A histidine on a loop, with a nanobody's CDR3 gathered around it, is the most distinctive residue of this site on RlpA, an endolytic peptidoglycan transglycosylase from Erythrobacteraceae. None of these binders has been made or assayed, and every structure and outcome is computed.

Target sequence, possibly a single domain: MDTAPKPAAVEAITEQAEGELLGSGLASWYGKEFKGRRTASGEKFDPAELTAAHPTLPFGSLVRVTNTKTGQNVVVRINDRGPYTHKRMIDVSQAAARELGLIGPGSGQVSIALLGE

Starting nanobody: QVQLVESGGGLVQAGGSLRLSCAASGSTSSIYITGWYRQAPGKQRELVAAILRSGRTSYADSVKGRFTLSRDNAKNTVYLQMNSLKPEDTAVYYCNVQSEDNYWGQGTQVTVSS

Predicted complex (target, then binder):
């Protein structure tokens, strides 16, 4: 109960964890054929890392991706550009797709929220 | 459905300025980010600047300090102010918006003469 104000560091961490809901759209995931290729950020793609491609969000952005049908979610770091096709919002790594339940269907409807830094 | 109309391109001497506009119409309430891309002949299309619904902006290193995004929410229009233009800035500039779908404008030519 201490009536003292919450520590500033705790409030900052909580505020950084809150997400700005961006929108929803179709997600797919990278096939294993992309392992080791350089992403647009210059990193080597590692299908075991929780990363994603987005056409416009800054590299390093943390995004909570939520499967809108199942509620499964995962936080990914943007390290690549694309997809540039009309209907696809985001492509996630294989590890992220597994957390989202997208491996079997190959794609699915998700929502994304931009987390604080 | 979102429609994008780009304008403001043209020919300008090095050191000059241009302001590009990207006016969005249709189902614009779900747009969460607007970006400006450019593509020079023989080069890949590259993102130069982006603005989120929140107003937060980001810029490619090659344009920081020279290009500035702004937005007029009443007109659903995003502006790219391009100052201190260099011949290397010559390209077709494309507006892109993201909502549930990905929308592109048809592009506007910017030519910077030396």
């Amino acid at each position: 109960m201490d009536t003292a104000p919450k520590p500033a560091a705790v409030e900052a961490i909580t505020e950084q964890a809150e997400g700005e809901l961006l929108g929803s759209g179709l997600a797919s995931w990278y096939g294993k054929e992309f392992k080791g290729r350089r992403t647009a950020s210059g990193e080597k793609f590692d299908p075991a890392e929780l990363t994603a491609a987005h056409p416009t969000l800054p590299f390093g952005s943390l995004v909570r991706v939520t499967n809108t049908k199942t509620g499964q979610n995962v936080v990914v770091r943007i390290n690549d550009r694309g997809p540039y096709t009309h209907k696809r919002m985001i492509d996630v790594s294989q590890a992220a797709a597994r957390e989202l339940g997208l491996i079997g269907p190959g794609s699915g409807q998700v929502s994304i929220a931009l987390l604080g830094e | 459905q979102v429609q994008l109309v780009e304008s403001g391109g043209g020919l300008v001497q090095a050191g000059g300025s241009l302001r590009l506009s990207c006016a969005a119409s249709g189902s614009t309430s779900s747009i969460y980010i607007t970006g400006w891309y450019r593509q020079a002949p023989g080069k890949q299309r590259e993102l130069v600047a982006a603005i989120l619904r929140s107003g937060r902006t980001s810029y490619a290193d090659s344009v920081k300090g020279r290009f500035t995004l702004s937005r007029d929410n009443a007109k659903n229009t995003v502006y790219l102010q391009m100052n201190s233009l260099k011949p290397e800035d010559t390209a077709v500039y494309y507006c892109n918006v993201q909502s549930e779908d990905n929308y592109w404008g048809q592009g506007t030519q910017v030519t910077v003469s030396s």

Numbering runs sequentially along each chain and follows no antibody scheme. The histidine is target His86, met by binder Asp101, Asn102 and Tyr103. Another target loop, Pro55 to Pro58, faces the nanobody's framework and nearby CDR residues, while the strand carrying target Leu21 and Leu22 faces CDR1 and CDR2. Each candidate is built from the incumbent, the best design so far, and compared with it.

## Candidate 1: position 33

For this binder, changing isoleucine 33 to glutamine is predicted to hinder binding. In the starting design, this CDR1 isoleucine rests against target Thr56 and Leu57. The variant cannot be placed reliably on the target, so its contacts are unknown, but a polar amide is plausibly a poor substitute for branched hydrocarbon beside a leucine. Ile33 stays.

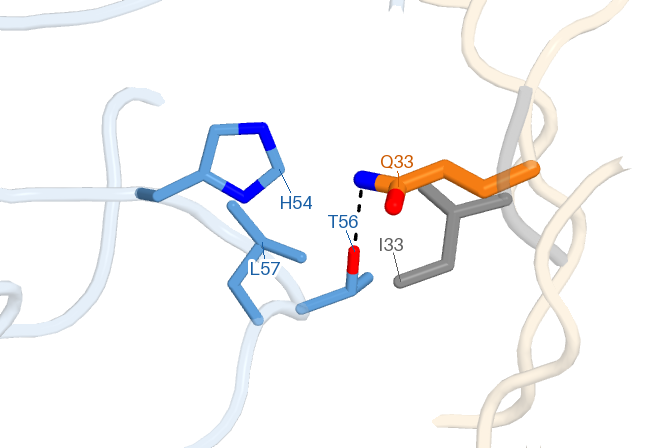
Isoleucine 33 to glutamine near target His54, Thr56 and Leu57, with the old side chain gray, the new one orange and the target blue. Dashes in these pictures mark polar contacts in a single prediction; a bond that most other predictions lack is treated as absent in the text.

## Candidate 2: position 96

With asparagine 96 changed to leucine, the modelled complex is likely far tighter than the incumbent's. The asparagine, at the base of CDR3, hydrogen bonds to target Thr56, whereas leucine lies against both Pro55 and Thr56. Binder Tyr37 also loses its bond to Thr56, and binder Asn102 trades a bond to the backbone of target Tyr84 for one to that of Arg88.

Covering the proline ring with a nonpolar side chain appears to be worth more than the polar contacts surrendered. This candidate becomes the incumbent.

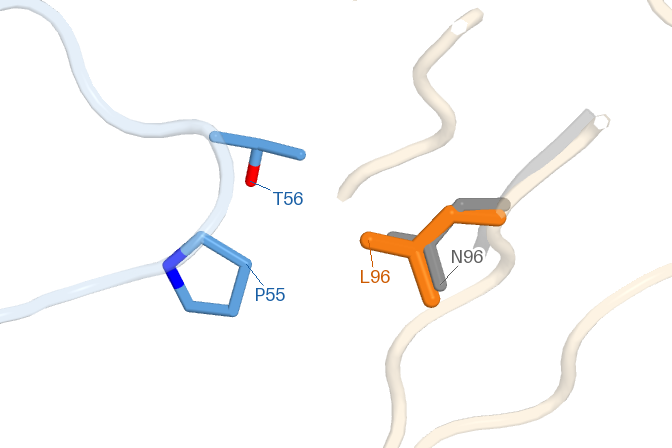
Asparagine 96 to leucine, with target Pro55 and Thr56.

## Candidate 3: position 32

The tyrosine 32 to arginine variant has an estimated affinity far below the incumbent's. The CDR1 tyrosine sits among target Leu22, His54, Met89 and Ile112 and hydrogen bonds to His54. Arginine yields no dependable model of the complex. Replacing a flat ring with a flexible, charged chain is probably costly in such nonpolar surroundings, and Tyr32 is retained.

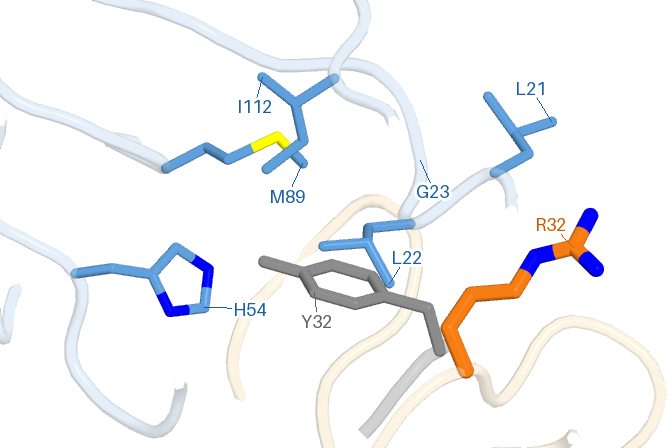
Tyrosine 32 to arginine, with target Leu22, His54, Met89 and Ile112.

## Candidate 4: position 103

Bearing the tyrosine 103 to valine substitution, the binder is expected to hold the target less strongly. The tyrosine, at the end of CDR3, leans on target His86, which valine only grazes. The short, branched side chain seems unable to replace the broad surface that a ring offers the histidine. The incumbent stands.

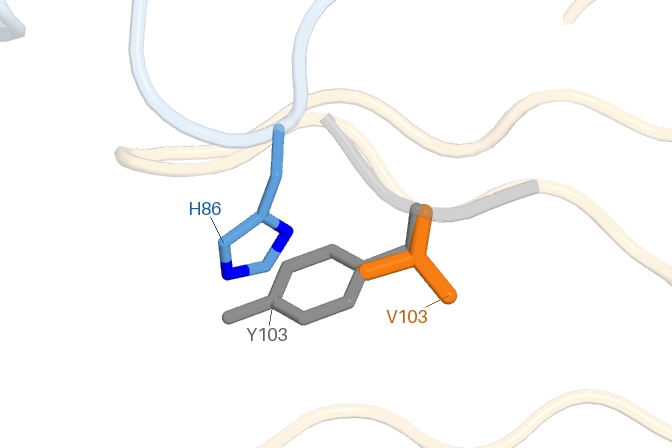
Tyrosine 103 to valine, with target His86.

## Candidate 5: position 96

From what the model says, leucine 96 to tyrosine likely diminishes binding greatly. Leucine fits against target Pro55 and Thr56, but with tyrosine the binder finds no convincing placement. The space may be too small for a long, rigid ring, which would mean that size matters here as well as nonpolar character. Leu96 stays.

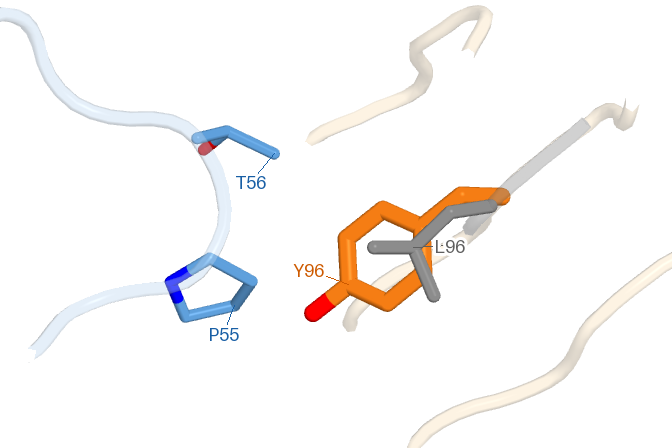
Leucine 96 to tyrosine, with target Pro55 and Thr56.

## Candidate 6: positions 57 and 100

Threonine 57 to alanine together with glutamate 100 to glycine is, by prediction, a probable improvement. Binder position 57, in CDR2, has no persistent target contact in either form. In CDR3, the glutamate brushes target Ser24, Gly25, Leu26 and Lys87, and the glycine is similarly peripheral, leaving Leu26 and coming near Arg88 and Met89.

Such faint contacts do not explain the gain. Glycine may let the loop settle more easily, but neither substitution is tried alone, so neither can take the credit. Both enter the incumbent.

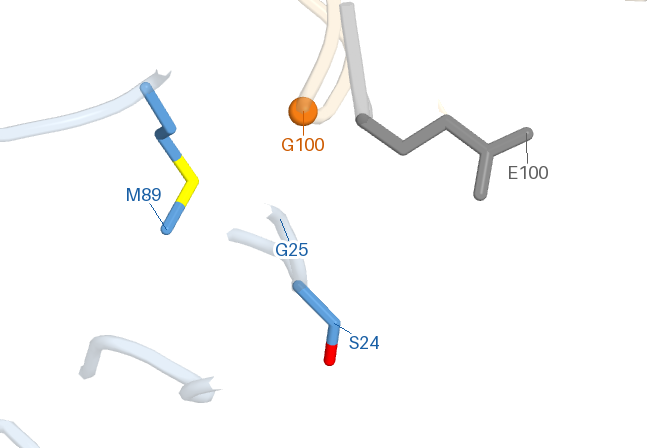
Glutamate 100 to glycine, with target Ser24, Gly25 and Met89.

## Candidate 7: positions 52 and 101

For this binder, combining leucine 52 to phenylalanine with aspartate 101 to alanine is predicted to hinder binding severely. In CDR2, phenylalanine presses against target Leu22 and Leu57, which leucine only skims. In CDR3, alanine keeps the contact with target His86 but loses the aspartate's salt bridge to Lys87. Binder Tyr32 also moves from target His54 and Ile112 toward Leu21 and Gly23, and binder Ile33 reaches Leu22.

The lost charge pair and crowding by the new ring are both possible causes, and this candidate cannot separate them. Neither substitution is kept.

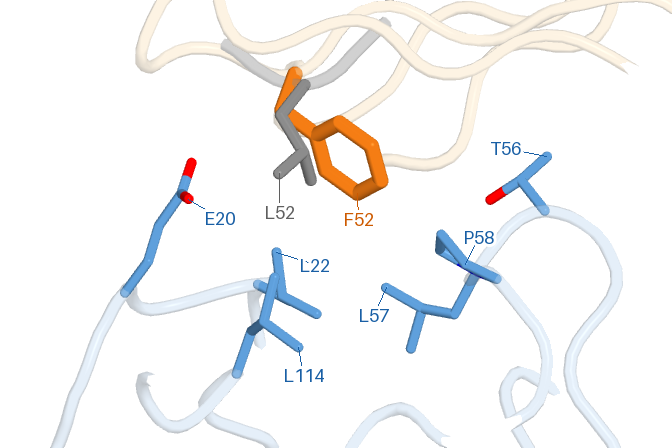
Leucine 52 to phenylalanine, with target Glu20, Leu22 and Leu57.

## Candidate 8: positions 56 and 96

With arginine 56 to lysine and leucine 96 to asparagine, the modelled complex is likely far looser than the incumbent's. The binder's arginine has only a glancing contact with target Leu114, and lysine makes no lasting one. Leu96 by now touches target Pro55 and Thr56 only lightly. Asparagine restores the earlier hydrogen bonds, from itself and binder Tyr37 to target Thr56 and from binder Asn102 to the Tyr84 backbone, while others go, including Asn102's bond to the Arg88 backbone.

Since this reverses candidate 2, position 96 is the likelier cause, though the lysine may contribute. The incumbent is unchanged.

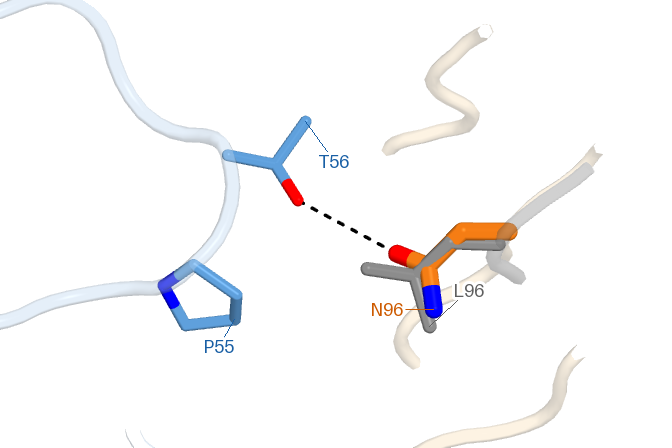
Leucine 96 to asparagine, with target Pro55 and Thr56.

## Candidate 9: position 54

The serine 54 to glycine variant has an estimated affinity close to the incumbent's. Either residue at this CDR2 position makes only marginal contact with target Glu20, so the hydroxyl seems to add little in this setting. With nothing gained, Ser54 remains.

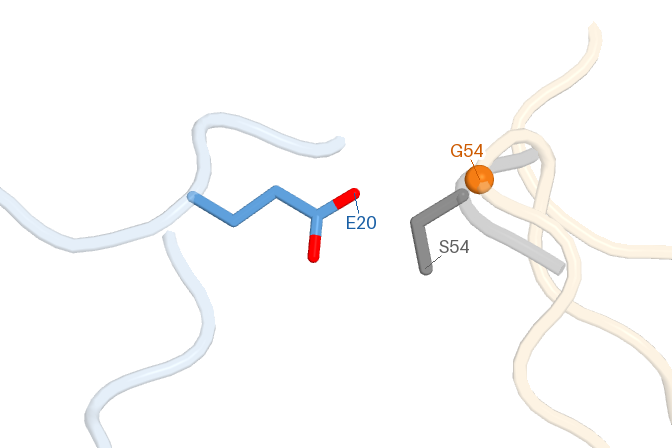
Serine 54 to glycine, with target Glu20.

## Candidate 10: position 32

Bearing the tyrosine 32 to phenylalanine substitution, the binder is expected to bind less strongly. The ring still meets target Leu22 and Ile112 and adds Gly23 and Met89, but it leaves His54 and has no hydroxyl to bond to it. Binder Gln98 takes up a hydrogen bond to His54 while giving up one to target Thr56. The tyrosine's bond appears useful in this arrangement, and Tyr32 is kept.

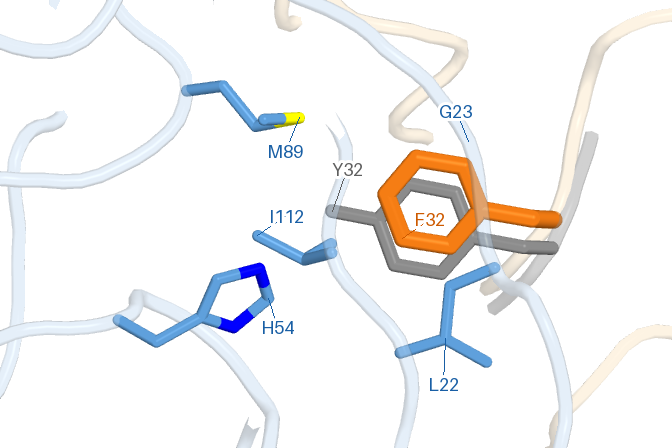
Tyrosine 32 to phenylalanine, with target Leu22, Gly23, His54, Met89 and Ile112.

## Candidate 11: position 102

According to the model, asparagine 102 to lysine likely diminishes binding sharply. This CDR3 asparagine hydrogen bonds to the backbone of target Pro83, Thr85 and Arg88, while its own main chain bonds to His86. The lysine variant has no trustworthy bound structure.

A short amide can both donate and accept hydrogen bonds, whereas lysine is longer and its side chain only donates. It would also bring positive charge to a loop that already carries target Lys87 and Arg88. Either could account for the loss, and Asn102 stays.

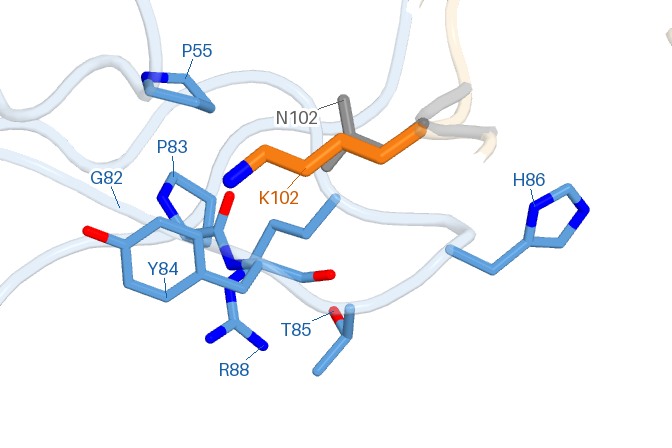
Asparagine 102 to lysine, with the variant laid onto the earlier design's pose beside target Pro83, Thr85, His86 and Arg88.

## Candidate 12: position 58

Serine 58 to asparagine comes out of the prediction as a probable improvement. The CDR2 serine hardly reaches target Pro58. Asparagine lies against that proline and hydrogen bonds to the backbone of target Thr56, so its extra length plausibly turns a near miss into a useful contact.

Binder Tyr32 also leaves target His54 and Ile112 for Leu21 and Gly23, losing its hydrogen bond, and binder Ile33 gains Leu22. The same shift occurs in candidate 7, so it does not by itself signal a gain or a loss. This candidate becomes the incumbent.

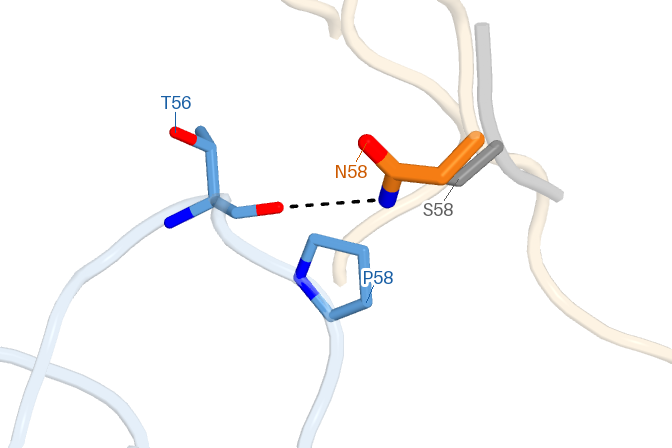
Serine 58 to asparagine, with target Thr56 and Pro58.

## Candidate 13: position 50

For this binder, alanine 50 to threonine is predicted to hinder binding. Both CDR2 residues sit against target Thr56, and threonine adds a hydrogen bond to its backbone. However, binder Asn58 loses its own bond to that backbone, suggesting that the larger residue displaces a better-placed partner. New contacts from binder Tyr37 to target Tyr84 and from binder Asp101 to target Lys87 do not compensate. Ala50 remains.

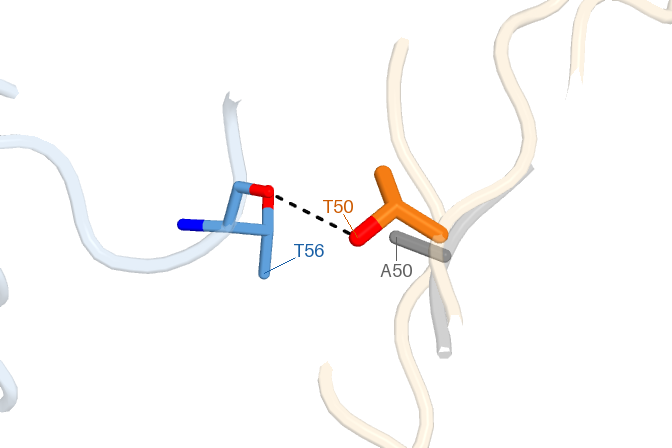
Alanine 50 to threonine, with target Thr56.

## Candidate 14: position 32

With tyrosine 32 changed to phenylalanine in the present incumbent, the modelled complex is likely about as tight as before. Both rings lie along target Leu21, Leu22 and Gly23. Unlike in candidate 10, the tyrosine has no hydrogen bond to target His54 to lose, which probably explains why the same substitution now costs nothing evident. The incumbent keeps Tyr32.

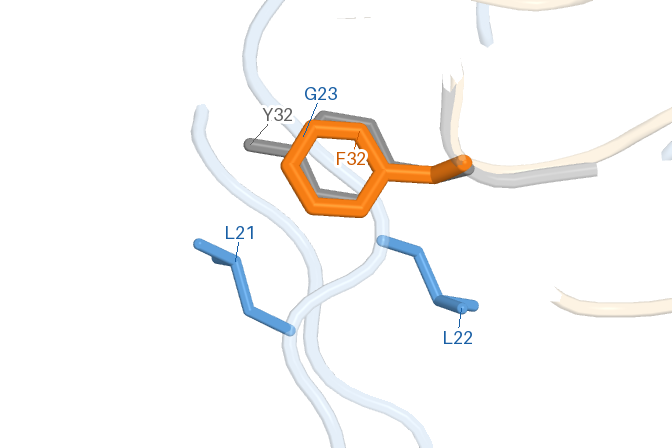
Tyrosine 32 to phenylalanine, with target Leu21, Leu22 and Gly23.

## Candidate 15: position 103

The tyrosine 103 to serine variant has an estimated affinity below the incumbent's. Serine scarcely meets target His86, and neighbouring binder Asn102 no longer rests against the histidine either. A hydroxyl without the ring appears no more able to cover His86 than valine is. Tyr103 stays.

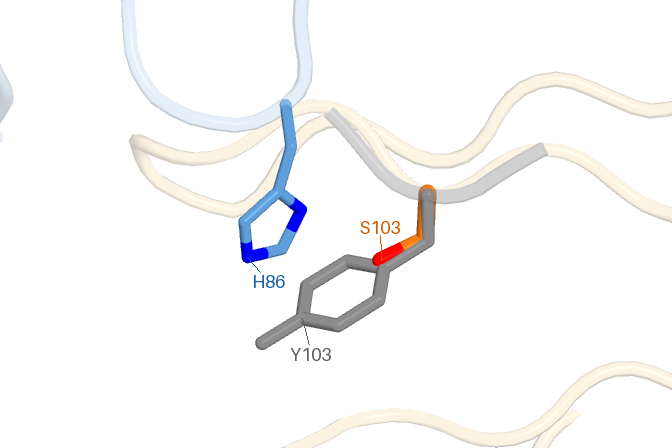
Tyrosine 103 to serine, with target His86.

## Candidate 16: position 29

Bearing the serine 29 to asparagine substitution, the binder is expected to bind with essentially unchanged strength. Neither side chain at this CDR1 position engages the target consistently, as fits a neutral exchange of small polar residues outside the interface. The substitution is not carried forward.

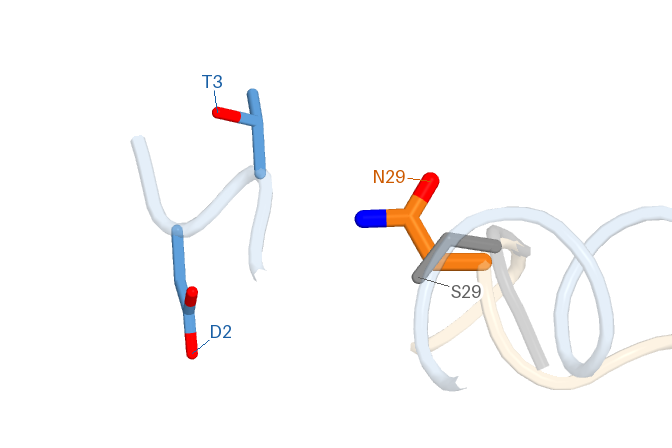
Serine 29 to asparagine, with target Asp2 and Thr3.

## Candidate 17: position 103

From what the model says, tyrosine 103 to methionine likely diminishes binding. Methionine is long and nonpolar, yet makes only slight contact with target His86, where tyrosine sits snugly. Taken with valine and serine, this suggests that the histidine favors a flat aromatic partner, although no other ring is tried. Tyr103 is retained.

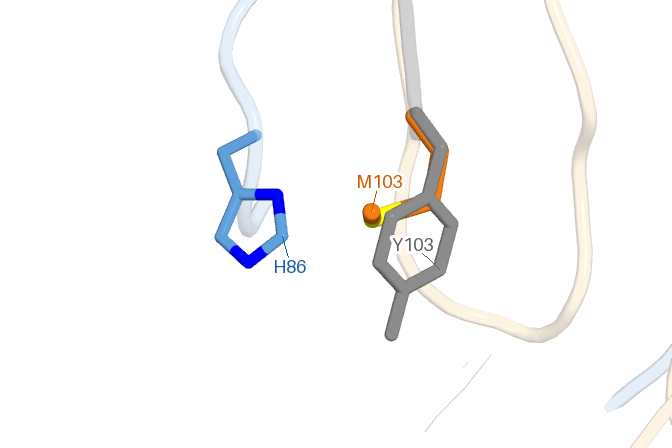
Tyrosine 103 to methionine, with target His86.

## The resulting design

The best design overall is candidate 12, which carries threonine 57 to alanine, serine 58 to asparagine, asparagine 96 to leucine and glutamate 100 to glycine. It is predicted to bind far better than the starting nanobody, and its interface is modelled with confidence.

Final sequence: QVQLVESGGGLVQAGGSLRLSCAASGSTSSIYITGWYRQAPGKQRELVAAILRSGRANYADSVKGRFTLSRDNAKNTVYLQMNSLKPEDTAVYYCLVQSGDNYWGQGTQVTVSS

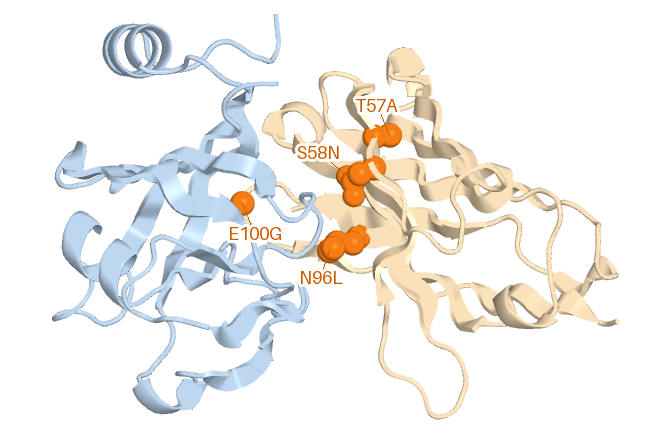
The whole final complex, with the target pale blue, the binder pale orange and the side chains that differ from the start as orange spheres.

## What the target wants

At the target's His86 loop, the predictions favor asparagine at binder position 102 to bond with the exposed backbone, and tyrosine at 103 to cover the histidine. Asp101 pairs with target Lys87, and framework Trp104 and Tyr37 lie against target Tyr84, though none of these is varied alone.

At the target's Pro55 to Pro58 loop, they favor closely fitted side chains: a medium-sized nonpolar leucine at binder position 96, a small alanine at 50, and an asparagine at 58 that reaches the Thr56 backbone. Around target Leu22, they favor nonpolar isoleucine at binder position 33 and an aromatic ring at 32, whose hydroxyl seems to matter only when it bonds to target His54. Binder positions 29 and 54 tolerate the small changes tried, and Ala57 and Gly100 are supported only as a pair.

The predictions argue against positive charge at binder positions 32 and 102, a polar amide at 33 or 96, a bulky ring at 96, and removal of the ring at 103. They also discourage adding a hydrogen bond, as threonine does at 50, at the expense of one a neighbour already makes.